Side-chain replacements in a nanobody against a putative transcriptional regulator

Target, a putative gammaproteobacterial transcriptional regulator, or possibly one domain of it: MKARIGIMSEQLIRIRLLAVAQGKYKPQENEPKIWYTSINAISQILRPENIELLRLMDSERPESLTKLSELTGRAKSNLSNTLKVLSEKGFVRLEQGNGKSLKPVALYTDFEIITDSELEHYLLQISIEQSAA

Starting nanobody: QVQLVETGGGLVQAGGSLRLSCAASGSTSGIVLMGWFRQAPGKEREFVATIMTTFPLTYYADSVKGRFTISRDNGKNMVYLQMHSLKPEDTAIYYCAAISIDSSGGLTIKDYWGQGTQVTVSS

Computed backbone of the complex, before any changes:
Amino acid sequence: MKARIGIMSEQLIRIRLLAVAQGKYKPQENEPKIWYTSINAISQILRPENIELLRLMDSERPESLTKLSELTGRAKSNLSNTLKVLSEKGFVRLEQGNGKSLKPVALYTDFEIITDSELEHYLLQISIEQSAA
Amino acid sequence: QVQLVETGGGLVQAGGSLRLSCAASGSTSGIVLMGWFRQAPGKEREFVATIMTTFPLTYYADSVKGRFTISRDNGKNMVYLQMHSLKPEDTAIYYCAAISIDSSGGLTIKDYWGQGTQVTVSS
Repeated sequence: MKARIGIMSEQLIRIRLLAVAQGKYKPQENEPKIWYTSINAISQILRPENIELLRLMDSERPESLTKLSELTGRAKSNLSNTLKVLSEKGFVRLEQGNGKSLKPVALYTDFEIITDSELEHYLLQISIEQSAA
Repeated sequence: QVQLVETGGGLVQAGGSLRLSCAASGSTSGIVLMGWFRQAPGKEREFVATIMTTFPLTYYADSVKGRFTISRDNGKNMVYLQMHSLKPEDTAIYYCAAISIDSSGGLTIKDYWGQGTQVTVSS
């Protein structure tokens, strides 16, 4: 499964938010649903070790954090912290397993980082029109 | 992650009223905008109404101004669309939408959509 992640400056993200709120921009079905303000920000989340972890989770499909700890040789507390971050950012889903254990599920194994100059120009034009009105 | 669940759809006669509700659950503290969009058969999804969560600013499509009211429960992550004077052209699937911002580890913006609730207005 491939994630499509958009990069857009903070200024443009704020313009987009207001344009959506005012009905002046409709989010397109095929555009990224996750936006970061810089490549550096996403690189802190999608480090090589985290991508490897996501791919391992997809291929091995461990039933619990304990099994993932066995597969990786990493402490459960370390994995729990990493999985919490990845889940908050939308790369992992924590599913209710049998009993009280949680099953970590990778949502993506491949990634596209997207910049879109046409969208950026369109949003800037909306902003200029709002100010002139 | 945020989950949006719409309720309150149904069949109503022209001139009638309905109230749609949207419950947001999960990591909701970052939500800055909630709203409603609708899609009639054979048409593109269109804007209906939005409400900012931090400031009480509301916006409406021209086709619904004066007939629809969007509101929010301040103590809960609930958004409502009160619909009056319903017309057959209001028939559509109504989708709840939300935009969240997460500033930890850099600014991240996420768009969320509900599964939709059917509103049918008979003449």

The site combined the target's helical face from Glu10 to Gln22, the loop around Lys26, the Ile34–Tyr36 strand and a helix end at Lys89. The nanobody's CDR1 and CDR2 rested on the helical face, its framework met the loop, and CDR3 paired with the strand. Numbering is sequential along each chain, without an antibody scheme.

All structures and binding outcomes here were computed, and none came from an experiment. Each variant was built on and compared with the reference, the best design up to that point.

1. p.Asp111Glu was predicted to weaken binding greatly. In CDR3, Asp111 had formed a salt bridge with target Arg16 and a backbone hydrogen bond with Lys33, while lying near the like-charged Glu31. Glutamate keeps the charge but reaches further, which may have fitted poorly in this setting. The variant could not be placed reliably, and the starting design remained the reference.

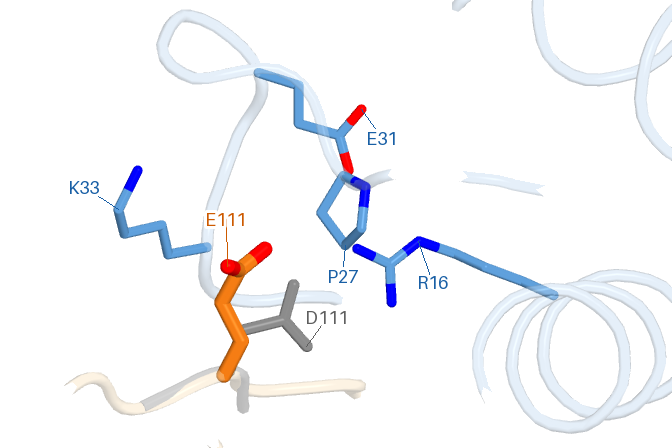
p.Asp111Glu overlaid on the earlier pose near target Arg16, Glu31 and Lys33, with the old side chain gray, the new one orange and target residues blue. Dashes in these pictures mark polar contacts in a single prediction; the text goes by what most predictions agree on, which may be fewer bonds.

2. p.Lys110Tyr improved predicted binding. This CDR3 lysine had hydrogen-bonded to the backbone of target Glu88 and Lys89. Tyrosine kept the bond to Lys89 and added packing against Ile34 and Lys89. The ring probably suited this partly nonpolar patch, and removing a positive charge near Lys89 may also have helped. This variant became the reference.

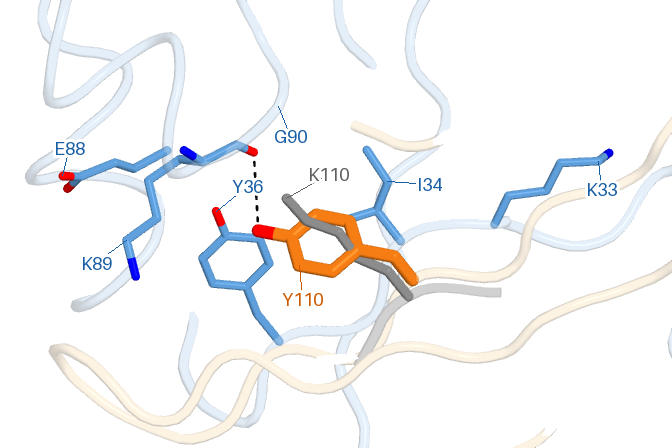
p.Lys110Tyr beside target Ile34, Glu88 and Lys89.

3. With p.Tyr59Gln + p.Ile109Gln, predicted binding fell sharply. Tyr59 in CDR2 had lain against target Ala21 and Gln22, while Ile109 in CDR3 had touched Ile13 and paired its backbone with Trp35. Polar glutamines plausibly replaced this packing poorly, but no trustworthy pose emerged and the two effects could not be separated.

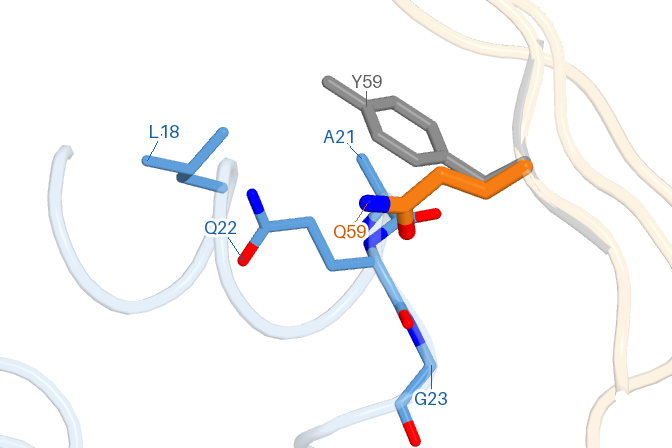
p.Tyr59Gln superimposed on the earlier pose near target Ala21 and Gln22.

4. p.Tyr59Leu + p.Gly105Leu + p.Thr108Phe was expected to reduce affinity severely. It removed the ring over target Ala21 and Gln22 and enlarged two CDR3 residues: Gly105, which had grazed Ala41, and Thr108, which had rested on Tyr36. Crowding or lost glycine flexibility could be responsible, although the modelled placement was too uncertain to tell.

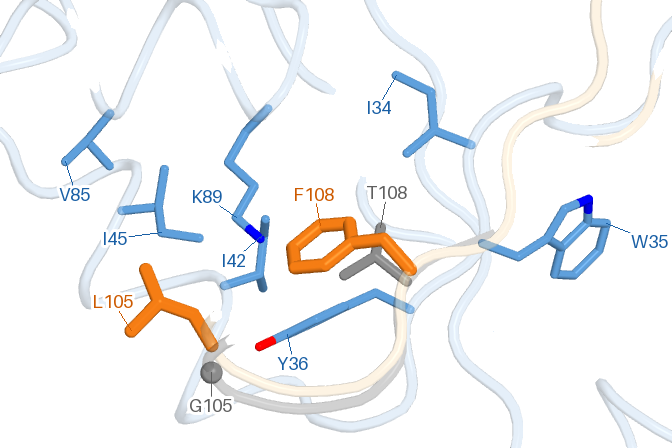
p.Thr108Phe and p.Gly105Leu with target Ile34, Tyr36, Ile42 and Lys89.

5. Predicted binding was much reduced by p.Tyr110Trp + p.Asp111Gln. Tryptophan demanded more room than tyrosine between target Ile34 and Lys89, and neutral glutamine could not preserve the salt bridge to Arg16. Either might have mattered, and no dependable binding mode was found.

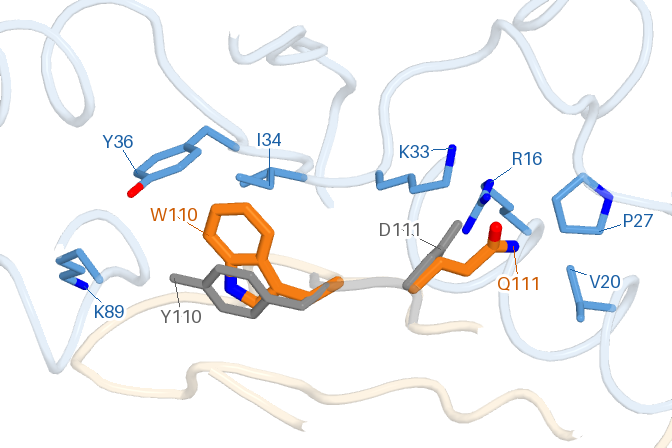
p.Asp111Gln and p.Tyr110Trp set onto the earlier pose near target Arg16, Ile34 and Lys89.

6. p.Thr50Lys + p.Ser104Ala + p.Thr108Asp was predicted to diminish binding greatly. Thr50 in CDR2 had sat against target Ala21 and hydrogen-bonded to its backbone, a close fit that long lysine might not reproduce. In CDR3, alanine removed a hydroxyl near Lys89, and aspartate introduced charge where Thr108 had met Tyr36. The pose was unresolved, so these explanations remained tentative.

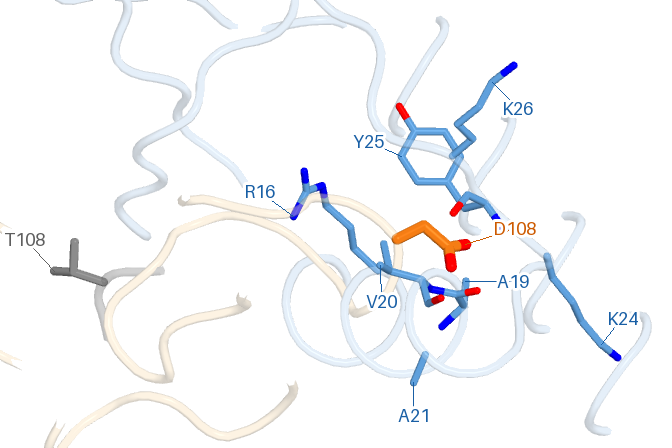
p.Thr108Asp laid onto the earlier pose, with target Arg16, Val20, Ala21 and Lys26 drawn.

7. For p.Ser104Gly + p.Asp111Met, predicted binding dropped steeply. Ser104 had hydrogen-bonded to target Lys89, and glycine may have loosened that part of CDR3. Methionine offered Arg16 no countercharge. The variant had no convincing placement.

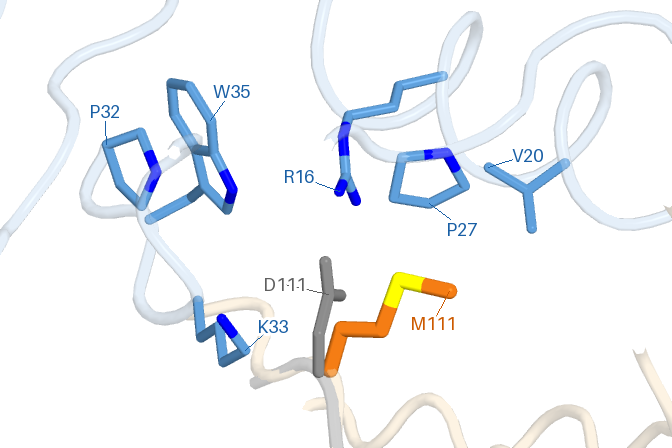
p.Asp111Met overlaid on the earlier pose near target Arg16, Pro27 and Lys33.

8. p.Ser104Asn + p.Gly105Phe + p.Asp111Gly was predicted to weaken binding substantially. Asparagine altered the serine's contact point with target Lys89, phenylalanine added bulk near Ala41, and glycine deleted the acid facing Arg16. The lost salt bridge was a plausible cause, but the uncertain pose could not establish it.

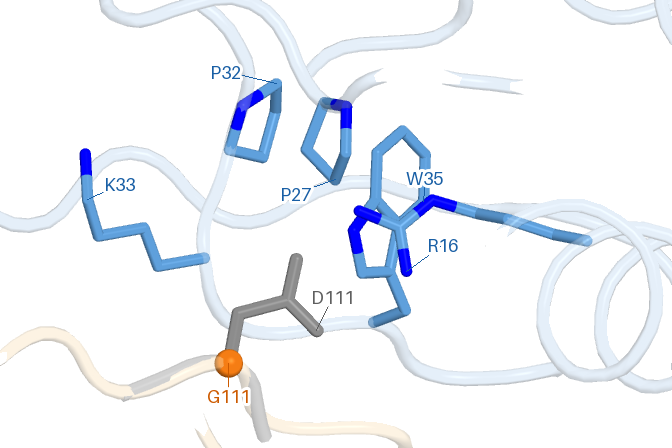
p.Asp111Gly superimposed on the earlier pose beside target Arg16 and Lys33.

9. p.Tyr59Arg + p.Thr108Ser left predicted binding far weaker. A flexible, charged side chain replaced the ring on target Ala21 and Gln22, while serine lacked threonine's methyl group beside Tyr36. Both could have cost packing, though no reliable complex was obtained.

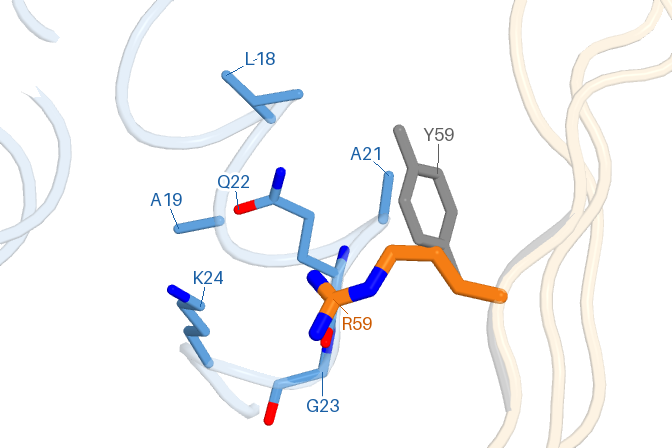
p.Tyr59Arg set onto the earlier pose near target Ala21, Gln22 and Gly23.

10. p.Tyr59Asp + p.Asp102Ser + p.Asp111Glu was expected to reduce affinity greatly. Besides losing the ring over target Ala21, it removed the CDR3 salt bridge from Asp102 to Lys89 and lengthened the acid facing Arg16. The placement was again doubtful. Since Glu111 alone had been unfavorable in variant 1, this result said little about the other two replacements.

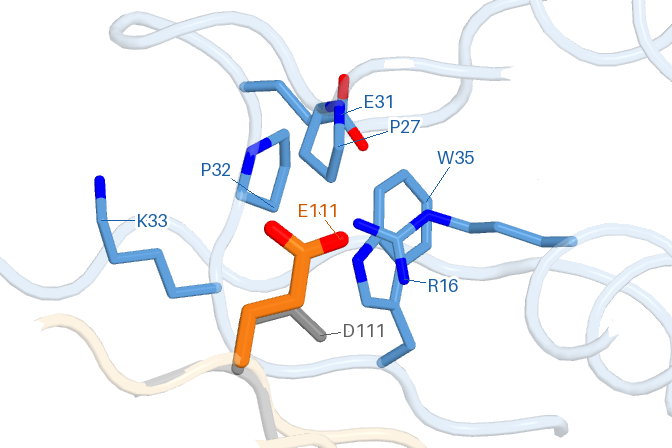
p.Asp111Glu laid onto the earlier pose near target Arg16, Glu31 and Lys33.

11. p.Gly106Tyr + p.Thr108Val was predicted to boost binding. Gly106 in CDR3 had made no lasting contact, whereas tyrosine reached target Ala41 and Gln44. Valine, shaped like threonine but nonpolar, stayed against Tyr36, and framework Phe37 gained contact with target Lys26. Broader packing probably helped, although neither replacement was tested alone. Both were carried into the new reference.

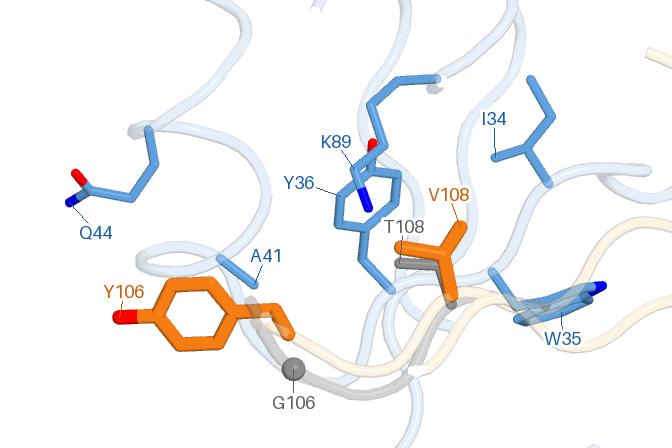
p.Thr108Val and p.Gly106Tyr beside target Tyr36, Ala41 and Gln44.

12. With p.Leu33Phe + p.Ser104Arg + p.Asp111Arg, predicted binding was greatly reduced. Leu33 in CDR1 had nestled against target Leu17, Val20 and Ala21, where a ring might be too large. The arginines brought positive charge toward Lys89 and Arg16, suggesting repulsion, but there was no credible pose to confirm this.

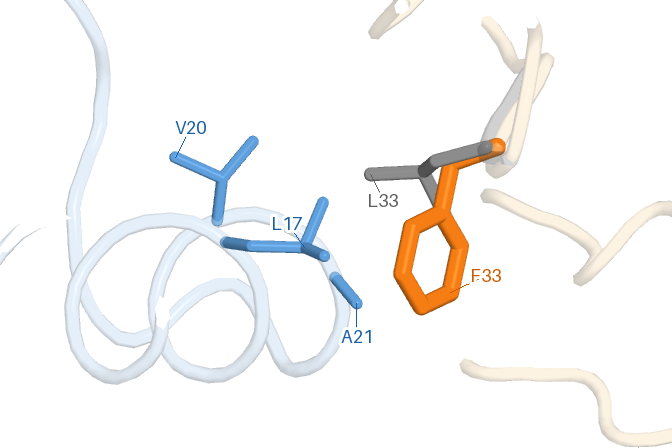
p.Leu33Phe overlaid on the earlier pose against target Leu17, Val20 and Ala21.

13. p.Leu107Gly + p.Val108Thr + p.Ile109Leu was predicted to diminish binding sharply. Glycine removed the CDR3 side chain lying on target Glu10 and Thr37, threonine restored a hydroxyl beside Tyr36, and leucine changed the shape presented to Ile13. Because β-branched residues favor strands, losing Ile109 may also have disturbed pairing with Trp35. The variant's position on the target remained uncertain.

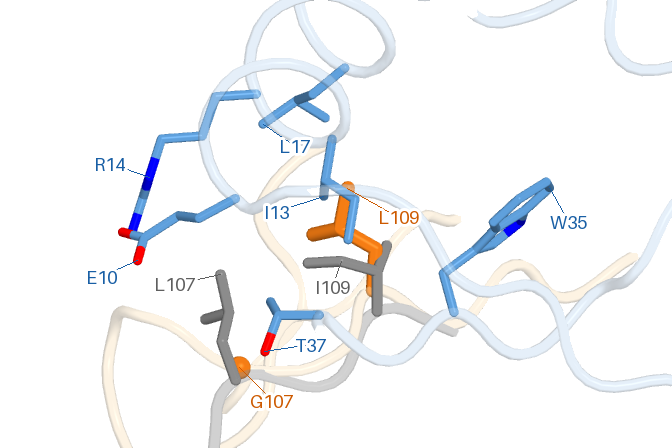
p.Ile109Leu and p.Leu107Gly superimposed on the earlier pose near target Glu10, Ile13, Trp35 and Thr37.

14. p.Ile99Phe left predicted binding essentially unchanged. The CDR3 ring kept isoleucine's contacts with target Leu17 and Val20 and extended to Pro27. Nanobody Ile101 gained contact with Leu17, but Val32 and Leu33 lost theirs, and Ser104 lost its backbone hydrogen bond to Lys89. Gains and losses apparently balanced, and variant 11 remained the reference.

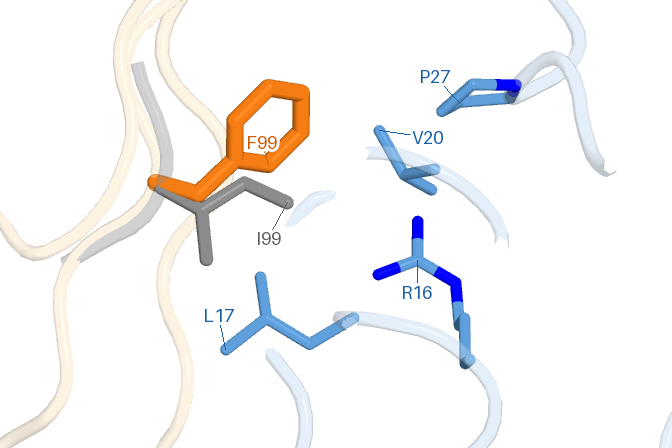
p.Ile99Phe beside target Leu17, Val20 and Pro27.

15. p.Ile99Phe + p.Tyr110Leu + p.Asp111Glu was predicted to strengthen binding. Phe99 again reached target Pro27. Leu110 gave up tyrosine's hydrogen bond but packed against Ile34, Lys89 and Gly90. Glu111 retained the Arg16 salt bridge and Lys33 backbone bond, added contact with Pro27 and no longer lay close to Glu31. Nanobody Gln1 and Gln3 gained contact with target Arg93, while Val32, Leu33 and Phe37 lost some packing. Glu111 had been unfavorable alone and Phe99 neutral, so the changed surroundings probably accommodated the longer acid, and no single replacement could take the credit. This variant became the reference.

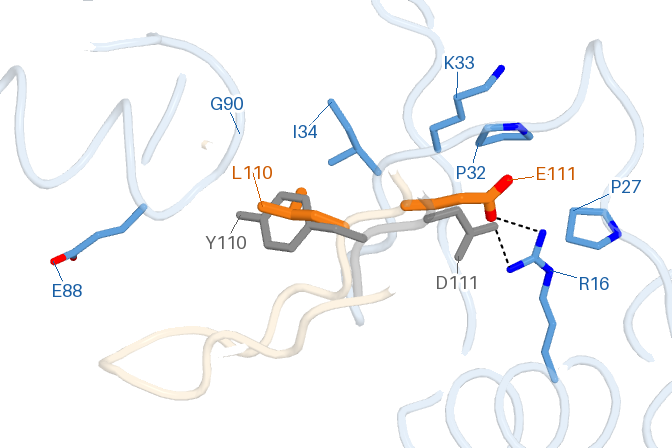
p.Asp111Glu and p.Tyr110Leu near target Arg16, Pro27, Lys33, Ile34 and Gly90.

16. p.Ser104Leu greatly reduced predicted binding. The backbone hydrogen bond from this CDR3 position to target Lys89 survived, so the contacts did not explain the loss. A bulky nonpolar side chain may simply have suited this charged edge poorly. The replacement was not kept.

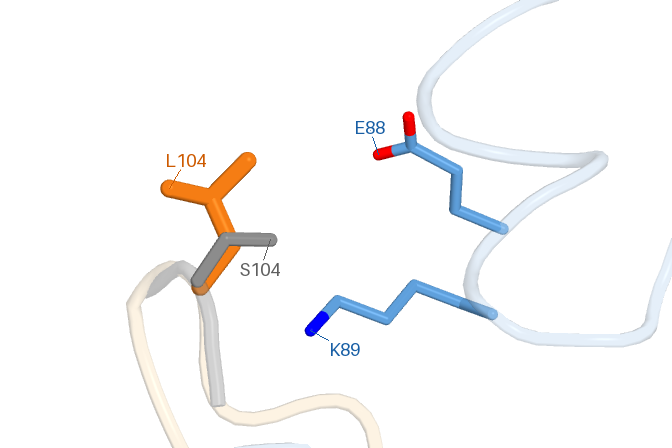
p.Ser104Leu beside target Glu88 and Lys89.

Variant 15 was the best design overall, with a confidently modelled interface and far stronger predicted binding than the start. It carried p.Ile99Phe + p.Gly106Tyr + p.Thr108Val + p.Lys110Leu + p.Asp111Glu.

Final nanobody: QVQLVETGGGLVQAGGSLRLSCAASGSTSGIVLMGWFRQAPGKEREFVATIMTTFPLTYYADSVKGRFTISRDNGKNMVYLQMHSLKPEDTAIYYCAAFSIDSSGYLVILEYWGQGTQVTVSS

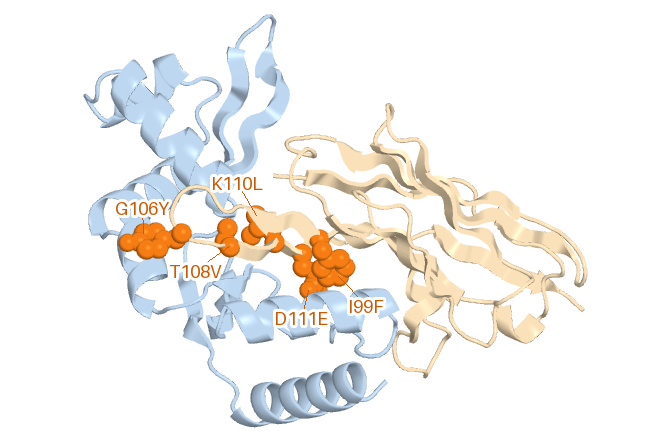
The final complex, with the target pale blue, the nanobody pale orange and side chains that differ from the start shown as orange spheres.

The predictions favored a CDR3 that paired with the target strand through the backbones of Ile109 and Glu111 and covered the neighboring surface with nonpolar or aromatic side chains. These were Tyr106 at target Ala41 and Gln44, Leu107 at Glu10 and Thr37, Val108 at Tyr36, Ile109 at Ile13, and leucine or tyrosine at 110 against Ile34. Acids at nanobody 102 and 111 complemented target Lys89 and Arg16, with the preferred length at 111 depending on context. The helical face was covered by nanobody Leu33, Thr50, Tyr59 and either isoleucine or phenylalanine at 99, while framework Glu44 paired with target Lys26.

The predictions argued against leucine in place of Ser104. They also disfavored removing the acid at 111, replacing Tyr59, enlarging Gly105 or disturbing Leu107 and Ile109, although those warnings rested on combined replacements and were less certain.